# Mutating an antibody against a Providencia head-tail connector protein

The target is a head-tail connector protein from Providencia: MLSLELIKQQLRLEIDYVGEDDLLMLYSAAALRLIESHTRRVLVQESEANIDPELNLVFSGDVRLAALLIIGHWYANRESVVVGASGTQLPLGFDALLQPYVRYGI

The starting antibody Fv, with each chain numbered sequentially: VH: QVQLVQSGAEVKKPGASVKVSCKAFGYTFTSHYLHWVRQAPGQGLEWVGWINPKRDVTNYAQKFQGRVTMTRDTSISTAYMELSRLRSDDTAVYYCAREEEIEELLFALAYWGQGTMVTVSS VL: DIQMTQSPSSVSASVGDRVTIACRASQSSSLLLNWYQQRPGKAPQLLIYAASNLQSGVPSRFSGSGSGTDFTLTINSLQPEDFATYYCQQYFGSPYTFGGGTKLEIK

Computed backbone of the complex, before any changes:
């Protein structure tokens, strides 16, 4: 869903620098998982057939920006941050970007 | 100690539905995703989907979309998988498995139920 | 969707042999690949997480390697209890697809 090129652009890394590709992909996977938990929706591409407007969330716009924010946060703090720990603080704006997309259940 | 105990074997006719249960012990039920994985006789493992019991979010493999429903009852720490419009090729052992974050952002299916045999025959 | 191709589908080997099992992803899963062992009539058991990390209690004769699309499981000096079926599973994201399995049989 999120290209390494866009992630590297966000982090000001050269596109042909591949030394941290595995780490960046790990952060990408973690970011998408965090967004799904936060919004209570499953991420889908715009091209997905049969999108459920209640249970799915299209990965575009503000949602993509939220993913890039959390990846940037983890990358900037990669030596001092417990990756994936429940106690990790979220960057400012992450909640605000996602709030319109949160599914509220009963 | 973490334990997942599944409901007993089921025999069903084509076109029917089956609902398999998975009762969780030894941990806070809502703190981990549960996955469902099936295995037809003599065949490999096939991922069916997961449920996040805390957030009530489910994700299914495309093959099962429209026929599978995963639910849970948090008051009894139990997850359910219901498969409808059964066909003979749905004959399989159905496992529930608890996802675990073994290291930071590194996940795996570390705890498995004993499996539930579902047989679909005319 | 990431398709996982395991090879070989079966292998015959003797106690003491070294066996290598391959798993290939249709697109990169980074290091996010897990290996499971399944003995006949039993539920699968986690062996290796994140391509190369041994789960607690797994003997050191098991090892895993790879990232991206190509992964291997190696069993050094096979023991009688290692005759089982082995599955890889990509854990990059949903759907969390498994390989087709490799059945390891006693020669």
């Amino acid at each position: 869903m999120l290209s390494l090129e866009l992630i590297k652009q966000q982090l000001r890394l050269e596109i042909d620098y591949v030394g941290e590709d595995d780490l960046l992909m790990l952060y990408s996977a973690a970011a998408l998982r965090l967004i799904e938990s936060h919004t209570r929706r499953v991420l889908v591409q715009e091209s997905e057939a049969n999108i459920d407007p209640e249970l799915n969330l299209v990965f575009s716009g503000d949602v993509r920006l939220a993913a890039l924010l959390i990846i940037g946060h983890w990358y900037a703090n990669r030596e001092s941050v417990v990756v994936g720990a429940s106690g990790t603080q979220l960057p400012l704006g992450f909640d605000a970007l996602l709030q319109p997309y949160v599914r509220y259940g009963i | 100690q973490v334990q997942l105990v599944q409901s007993g074997a089921e025999v069903k006719k084509p076109g029917a539905s089956v609902k398999v249960s998975c009762k969780a012990f030894g941990y806070t039920f809502t703190s981990h995703y549960l996955h469902w994985v099936r295995q037809a006789p003599g065949q490999g493992l096939e991922w069916v989907g997961w449920i996040n019991p805390k957030r009530d979010v489910t994700n299914y493999a495309q093959k099962f979309q429209g026929r599978v429903t995963m639910t849970r009852d948090t008051s009894i720490s139990t997850a359910y998988m219901e498969l409808s419009r059964l066909r003979s090729d749905d004959t399989a052992v159905y496992y529930c498995a608890r996802e675990e974050e073994i290291e930071e952002l590194l996940f795996a299916l570390a705890y498995w139920g004993q499996g539930t045999m579902v047989t679909v025959s005319s | 969707d990431i398709q996982m191709t395991q090879s070989p589908s079966s292998v015959s080997a003797s106690v003491g042999d070294r066996v290598t099992i391959a798993c290939r992803a249709s697109q990169s899963s980074s290091l996010l690949l897990n290996w499971y062992q399944q003995r006949p009539g039993k539920a699968p058991q986690l062996l290796i997480y994140a391509a190369s990390n041994l789960q607690s209690g797994v003997p050191s004769r098991f090892s895993g390697s790879g990232s991206g699309t190509d992964f291997t499981l190696t069993i050094n000096s096979l023991q009688p209890e290692d005759f089982a079926t082995y599955y890889c599973q990509q854990y990059f994201g949903s759907p969390y697809t498994f390989g087709g399995g490799t059945k390891l049989e006693i020669k």

All structures and mutation effects described here come from computer predictions, not measurements.

## Heavy Leu105Gly/light Phe92Ala

Is heavy Leu105Gly/light Phe92Ala likely to make the antibody stickier toward the target?

Prediction: No, likely far less sticky, so the starting design remains the baseline. Heavy Leu105, in CDR-H3, rests against target Leu26, Tyr27, Ala30 and Gly84, while light Phe92, in CDR-L3, covers target Met25 and Ala29. With both cut back, the candidate has no reliable placement on the target. Lost hydrophobic packing is a plausible cause, though the two mutations cannot be judged separately.

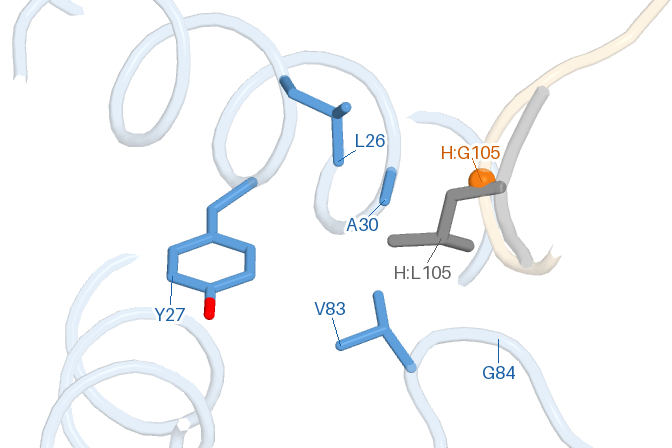
Heavy Leu105Gly is overlaid on the baseline pose near target Leu26, Tyr27 and Ala30, with the old residue gray, the new one orange and the target blue. These views use one predicted model apiece and draw its polar contacts as dashes; the discussion ignores those that don't recur across predictions.

## Heavy Glu101Arg/Phe107Tyr

Is the heavy Glu101Arg/Phe107Tyr candidate predicted to bind less well than the baseline?

Prediction: Yes, far less well, and the baseline stands. In CDR-H3, Glu101 has no consistent partner, while Phe107 lies against target Arg33. The candidate's contacts are uncertain. Reversing the charge may disturb the loop, or the added hydroxyl may fit poorly beside the target arginine.

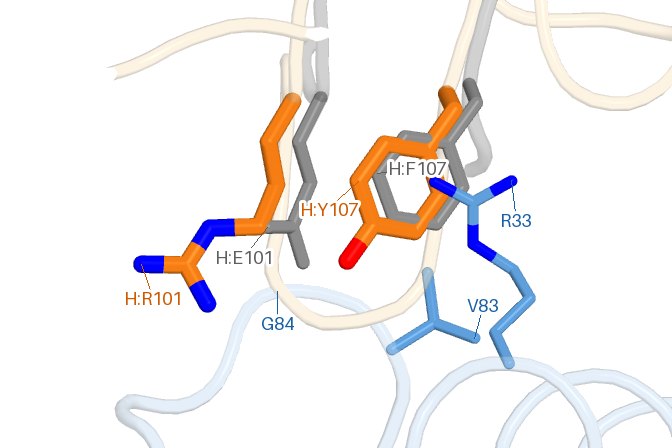
Heavy Glu101Arg/Phe107Tyr is shown with target Arg33, Val83 and Gly84.

## Heavy Glu99Tyr/Leu105His

If we introduce heavy Glu99Tyr/Leu105His, should we expect the antibody to improve?

Prediction: No, expect a large decline, so neither mutation is kept. Heavy Glu99, in CDR-H3, forms a salt bridge with target Arg33 that neutral tyrosine cannot reproduce. Histidine also brings polarity to the greasy patch under heavy Leu105. Either change could explain why no dependable binding arrangement emerges.

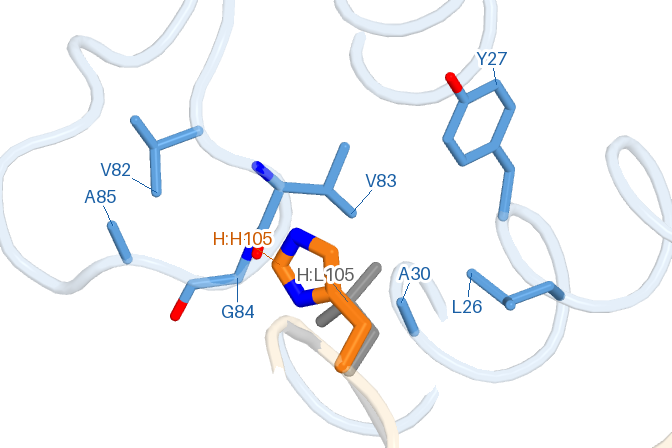
Heavy Leu105His is overlaid on the baseline pose near target Leu26, Tyr27 and Ala30.

## Heavy Glu99Tyr/light Ser30His

Is heavy Glu99Tyr/light Ser30His likely to make the antibody stickier?

Prediction: No, likely much less sticky, and the pair is dropped. Light Ser30, in CDR-L1, hydrogen-bonds to the backbone of target Asp22 and sits against target Met25. A histidine ring may be too large for that close approach, but the candidate also gives up the charge that pairs with target Arg33. Its position on the target is unresolved.

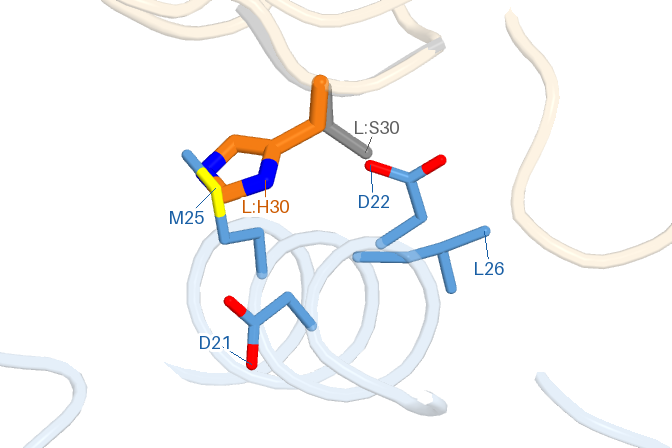
Light Ser30His is overlaid on the baseline pose near target Asp22 and Met25.

## Heavy Phe107Gln

Is the heavy Phe107Gln candidate expected to bind less well than the baseline?

Prediction: Yes, less well, so phenylalanine stays. Its ring offers target Arg33 a broad, flat surface of the kind arginine often favors. With flexible, polar glutamine, the complex cannot be modelled with confidence. Because this mutation comes alone, it suggests that the ring itself is useful.

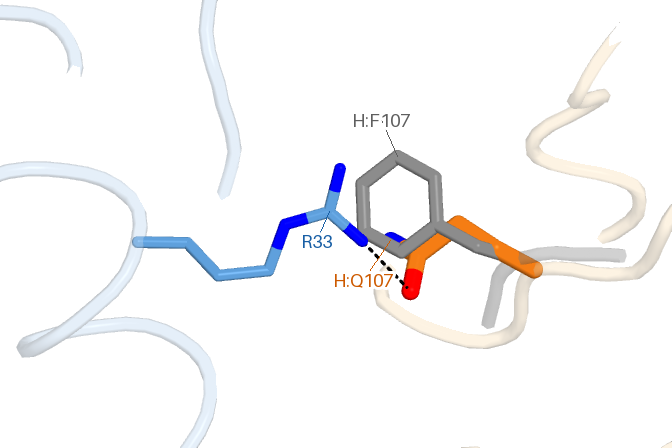
Heavy Phe107Gln is shown with target Arg33.

## Heavy Tyr33Phe/Asp56Glu

Should we expect an improvement from heavy Tyr33Phe/Asp56Glu?

Prediction: No, expect a steep decline, leaving the baseline unchanged. Heavy Tyr33, in CDR-H1, leans on target Arg33, and the backbone of heavy Asp56, in CDR-H2, hydrogen-bonds to target Arg103. Both mutations are conservative, keeping the ring and the charge, yet the candidate finds no convincing fit. The baseline contacts do not explain so large an effect.

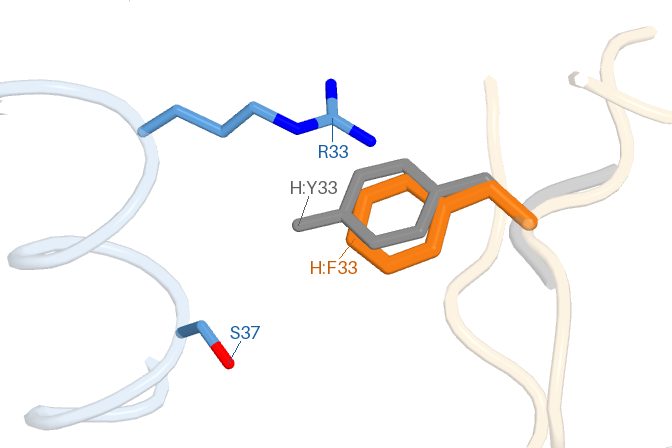
Heavy Tyr33Phe is overlaid on the baseline pose near target Arg33 and Ser37.

## Heavy Tyr33Glu

Is heavy Tyr33Glu likely to make the antibody stickier toward the target?

Prediction: No, likely less sticky, so tyrosine is retained. Glutamate could in principle pair with target Arg33, but no trustworthy structure supports such a bridge. A nearby opposite charge seems a poor substitute for the packing that the tyrosine ring provides.

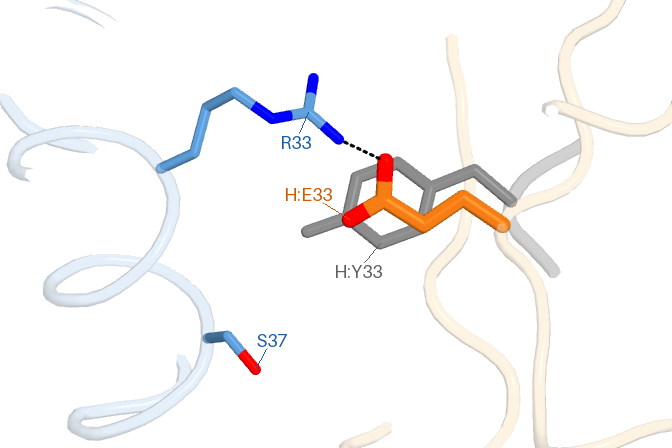
Heavy Tyr33Glu is shown with target Arg33 and Ser37.

## Heavy Tyr33Ser/Leu106Ile

Is the heavy Tyr33Ser/Leu106Ile candidate predicted to bind less well than the baseline?

Prediction: Yes, much less well, and both mutations are discarded. Serine removes the ring beside target Arg33, while isoleucine reshapes a CDR-H3 residue that only grazes target Leu26. The new contacts are uncertain. Harm from losing tyrosine would agree with the other heavy Tyr33 candidates, though isoleucine may contribute.

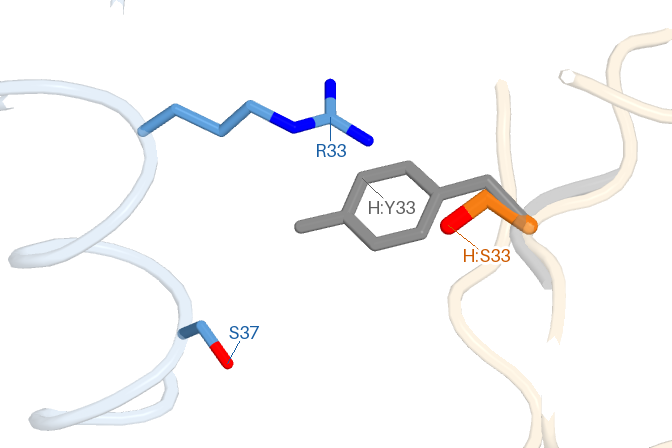
Heavy Tyr33Ser is overlaid on the baseline pose near target Arg33 and Ser37.

## Heavy Arg55Ser/Thr58Ala

If we introduce heavy Arg55Ser/Thr58Ala, should we expect the antibody to improve?

Prediction: Yes, improvement expected, and this candidate becomes the baseline. Heavy Arg55, in CDR-H2, hydrogen-bonds to the backbone of target Ser37 and His38, but also presses against target Arg40, bringing two positive charges together. Serine gives up those bonds and still touches Arg40. The backbone hydrogen bond to target Arg103 passes from heavy Asp56 to heavy Ser55, and light Tyr96 gains a hydrogen bond to target Arg33.

Heavy residue 58 only brushes target Val42 before and after. Relief of charge repulsion is therefore a reasonable explanation, although neither mutation is tested alone.

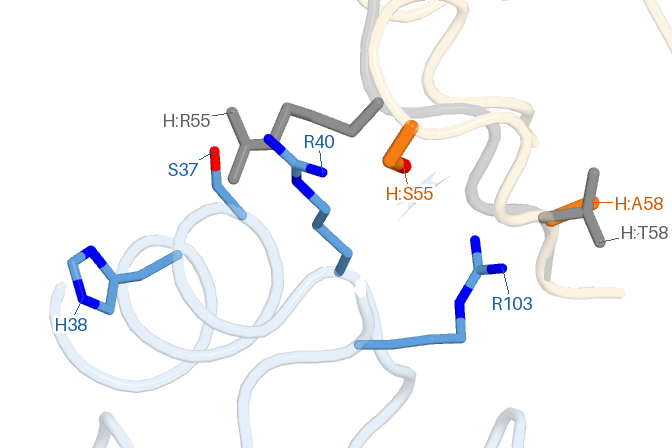
Heavy Arg55Ser/Thr58Ala is shown with target Ser37, His38, Arg40 and Arg103.

## Heavy Lys54Asp/light Phe92Tyr

Is heavy Lys54Asp/light Phe92Tyr likely to make the antibody stickier?

Prediction: Yes, likely far stickier, and both mutations join the baseline. Heavy Lys54 has no lasting contact, whereas aspartate forms a salt bridge with target Arg40. CDR-H2 thus trades a positive charge for a complementary one. Light Tyr92 covers target Met25 and Ala29 as phenylalanine does. The bridge is the more visible explanation, but tyrosine may share the credit.

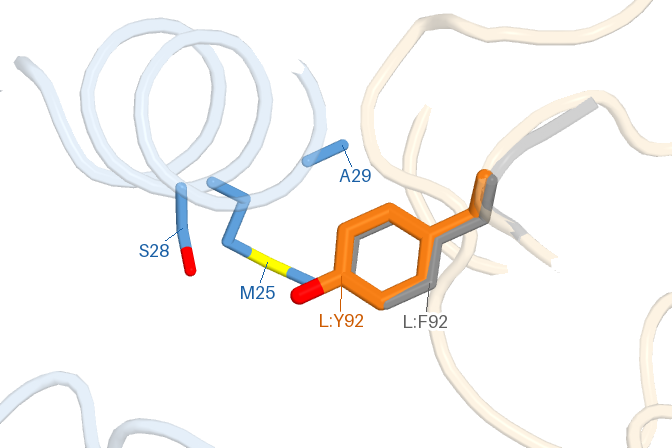
Light Phe92Tyr is shown with target Met25, Ser28 and Ala29.

## Light Ser28Leu

Is the light Ser28Leu candidate expected to bind less well than the baseline?

Prediction: Yes, less well, so serine stays. Either residue at this CDR-L1 position touches target Met25, but with leucine, nearby light Ser30 loses its packing against target Asp22. Although leucine is chemically suited to methionine, its bulk may nudge the loop out of a close fit.

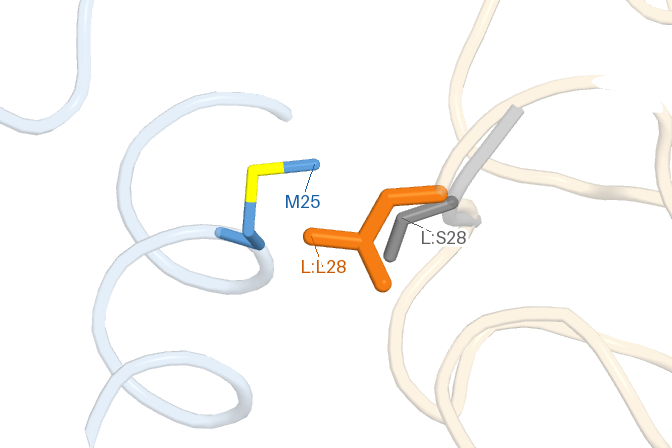
Light Ser28Leu is shown with target Met25.

## Heavy Ser55Ile/Glu104Thr

Should we expect heavy Ser55Ile/Glu104Thr to improve the antibody?

Prediction: No, expect a large decline, and the baseline holds. Heavy Ser55 sits against target Arg40 and bonds through its backbone to target Arg103, while heavy Glu104, in CDR-H3, contacts target Val81. The candidate cannot be placed reliably. Branched isoleucine may crowd the arginines, or threonine may lack the reach or charge that glutamate supplies.

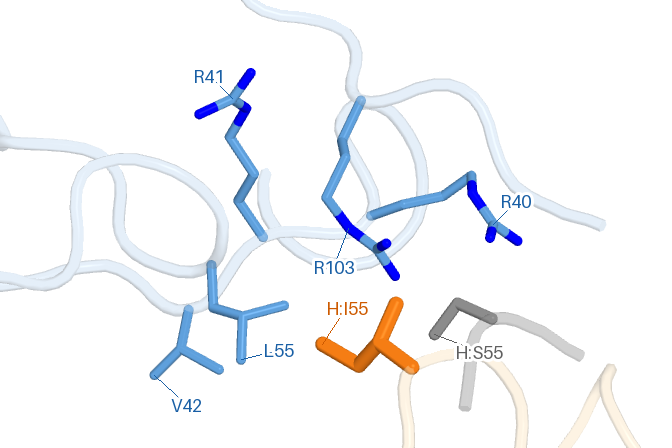
Heavy Ser55Ile is shown with target Arg40, Val42, Leu55 and Arg103.

## Light Tyr92Thr

Is light Tyr92Thr likely to make the antibody stickier toward the target?

Prediction: No, likely far less sticky, so tyrosine is kept. Its ring spans Met25 and Ala29, a helical turn apart on the target. Threonine loses the methionine and scarcely reaches the alanine. Both side chains carry a hydroxyl, so this single mutation points to the large aromatic surface as the important feature.

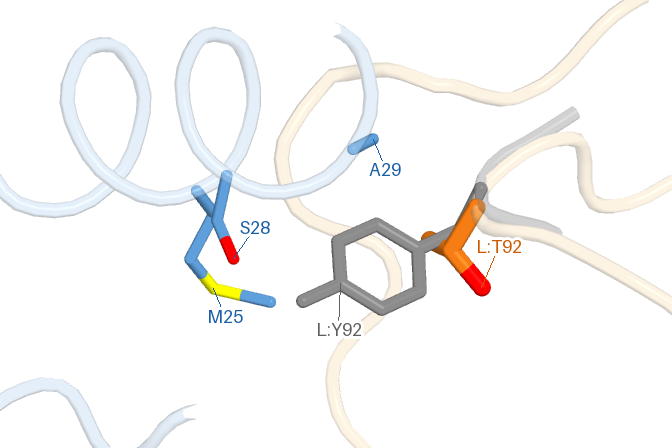
Light Tyr92Thr is shown with target Met25, Ser28 and Ala29.

## Heavy Glu99Trp/light Ser30Glu

Is the heavy Glu99Trp/light Ser30Glu candidate predicted to bind less well than the baseline?

Prediction: Yes, far less well, and neither mutation carries forward. Bulky, neutral tryptophan cannot maintain the salt bridge to target Arg33. Light Ser30 nestles against target Asp22 and Met25 and bonds to the Asp22 backbone, so glutamate there risks both crowding and repulsion. No well-defined complex emerges, and either mutation could be responsible.

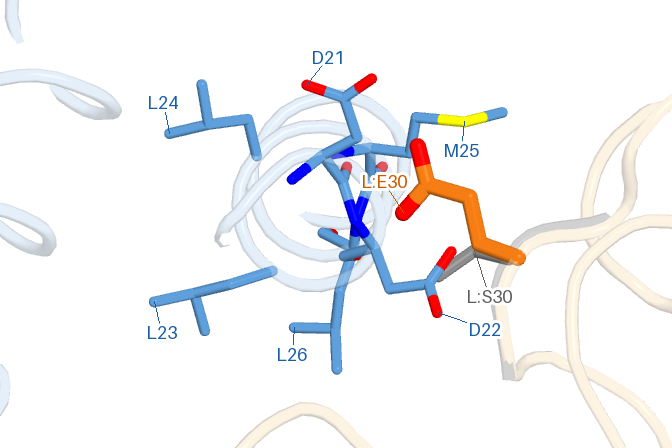
Light Ser30Glu is overlaid on the baseline pose near target Asp21, Asp22 and Met25.

## Heavy Asp54Gln/Asn59Gln

If we introduce heavy Asp54Gln/Asn59Gln, should we expect the antibody to improve?

Prediction: No, expect a decline, so the baseline stays. At heavy position 54, the salt bridge to target Arg40 gives way to a glancing contact, and heavy Val57 also loses touch with target Arg41. There are gains: heavy Gln59 keeps asparagine's contact with target Val42 and adds a hydrogen bond to target Glu36, while heavy Trp50 meets target Arg33. These apparently fail to offset the losses, which supports a role for the bridge without isolating it.

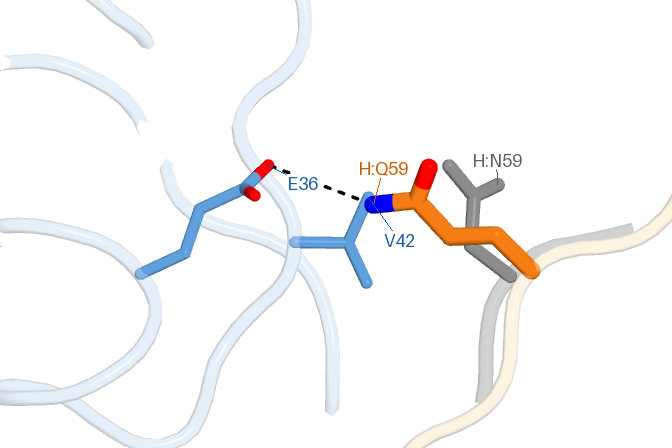
Heavy Asn59Gln is shown with target Glu36 and Val42.

## Heavy Ser55Ala

Is heavy Ser55Ala likely to make the antibody stickier?

Prediction: Yes, likely stickier, and alanine enters the baseline. It preserves both the packing against target Arg40 and the hydrogen bond to target Arg103, which uses the antibody's backbone and needs no hydroxyl. Heavy Val57 also gains a contact with target Leu55. A small nonpolar side chain may let CDR-H2 settle more snugly.

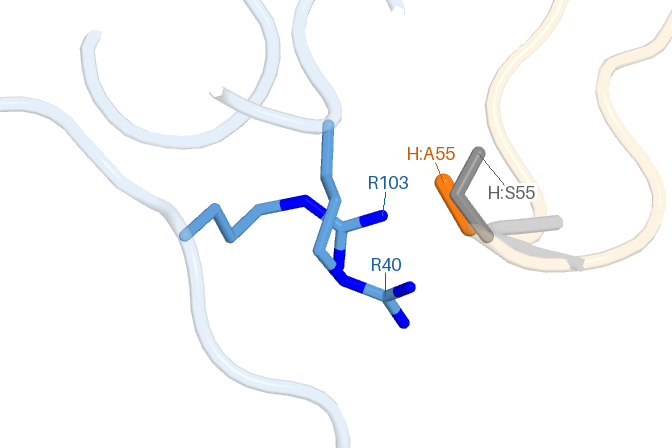
Heavy Ser55Ala is shown with target Arg40 and Arg103.

## The design and its interface

The best design carries heavy Lys54Asp/Arg55Ala/Thr58Ala and light Phe92Tyr. It is predicted to bind far better than the starting antibody, and its interface is modelled with confidence.

Its sequence: VH: QVQLVQSGAEVKKPGASVKVSCKAFGYTFTSHYLHWVRQAPGQGLEWVGWINPDADVANYAQKFQGRVTMTRDTSISTAYMELSRLRSDDTAVYYCAREEEIEELLFALAYWGQGTMVTVSS VL: DIQMTQSPSSVSASVGDRVTIACRASQSSSLLLNWYQQRPGKAPQLLIYAASNLQSGVPSRFSGSGSGTDFTLTINSLQPEDFATYYCQQYYGSPYTFGGGTKLEIK

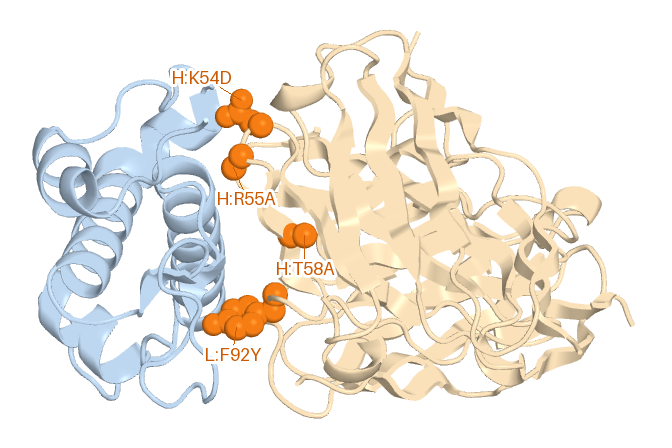
The whole complex is shown with the target pale blue, the antibody pale orange and the side chains that differ from the start as orange spheres.

Around target Arg40, the predictions favor a negative charge at heavy position 54 and a small neutral residue at heavy 55, with alanine ahead of serine. Designs with positive charges there fare worse, as does one with isoleucine at heavy 55, though those comparisons involve paired mutations.

Around target Arg33, they favor keeping acidic heavy Glu99 and the rings of heavy Phe107 and Tyr33, although Tyr33 is not among the best design's main contacts. Along the target helix from Asp22 to Ala30, they favor hydrophobic heavy Leu105, an aromatic residue at light 92, and small serines at light 28 and 30. The evidence for heavy Glu99, heavy Leu105 and light Ser30 rests on paired mutations only.

Overall, the predictions favor complementary charges and broad rings against this target. They argue against trimming those rings, adding bulk where the loops already fit closely, or trading a salt bridge for an extra hydrogen bond.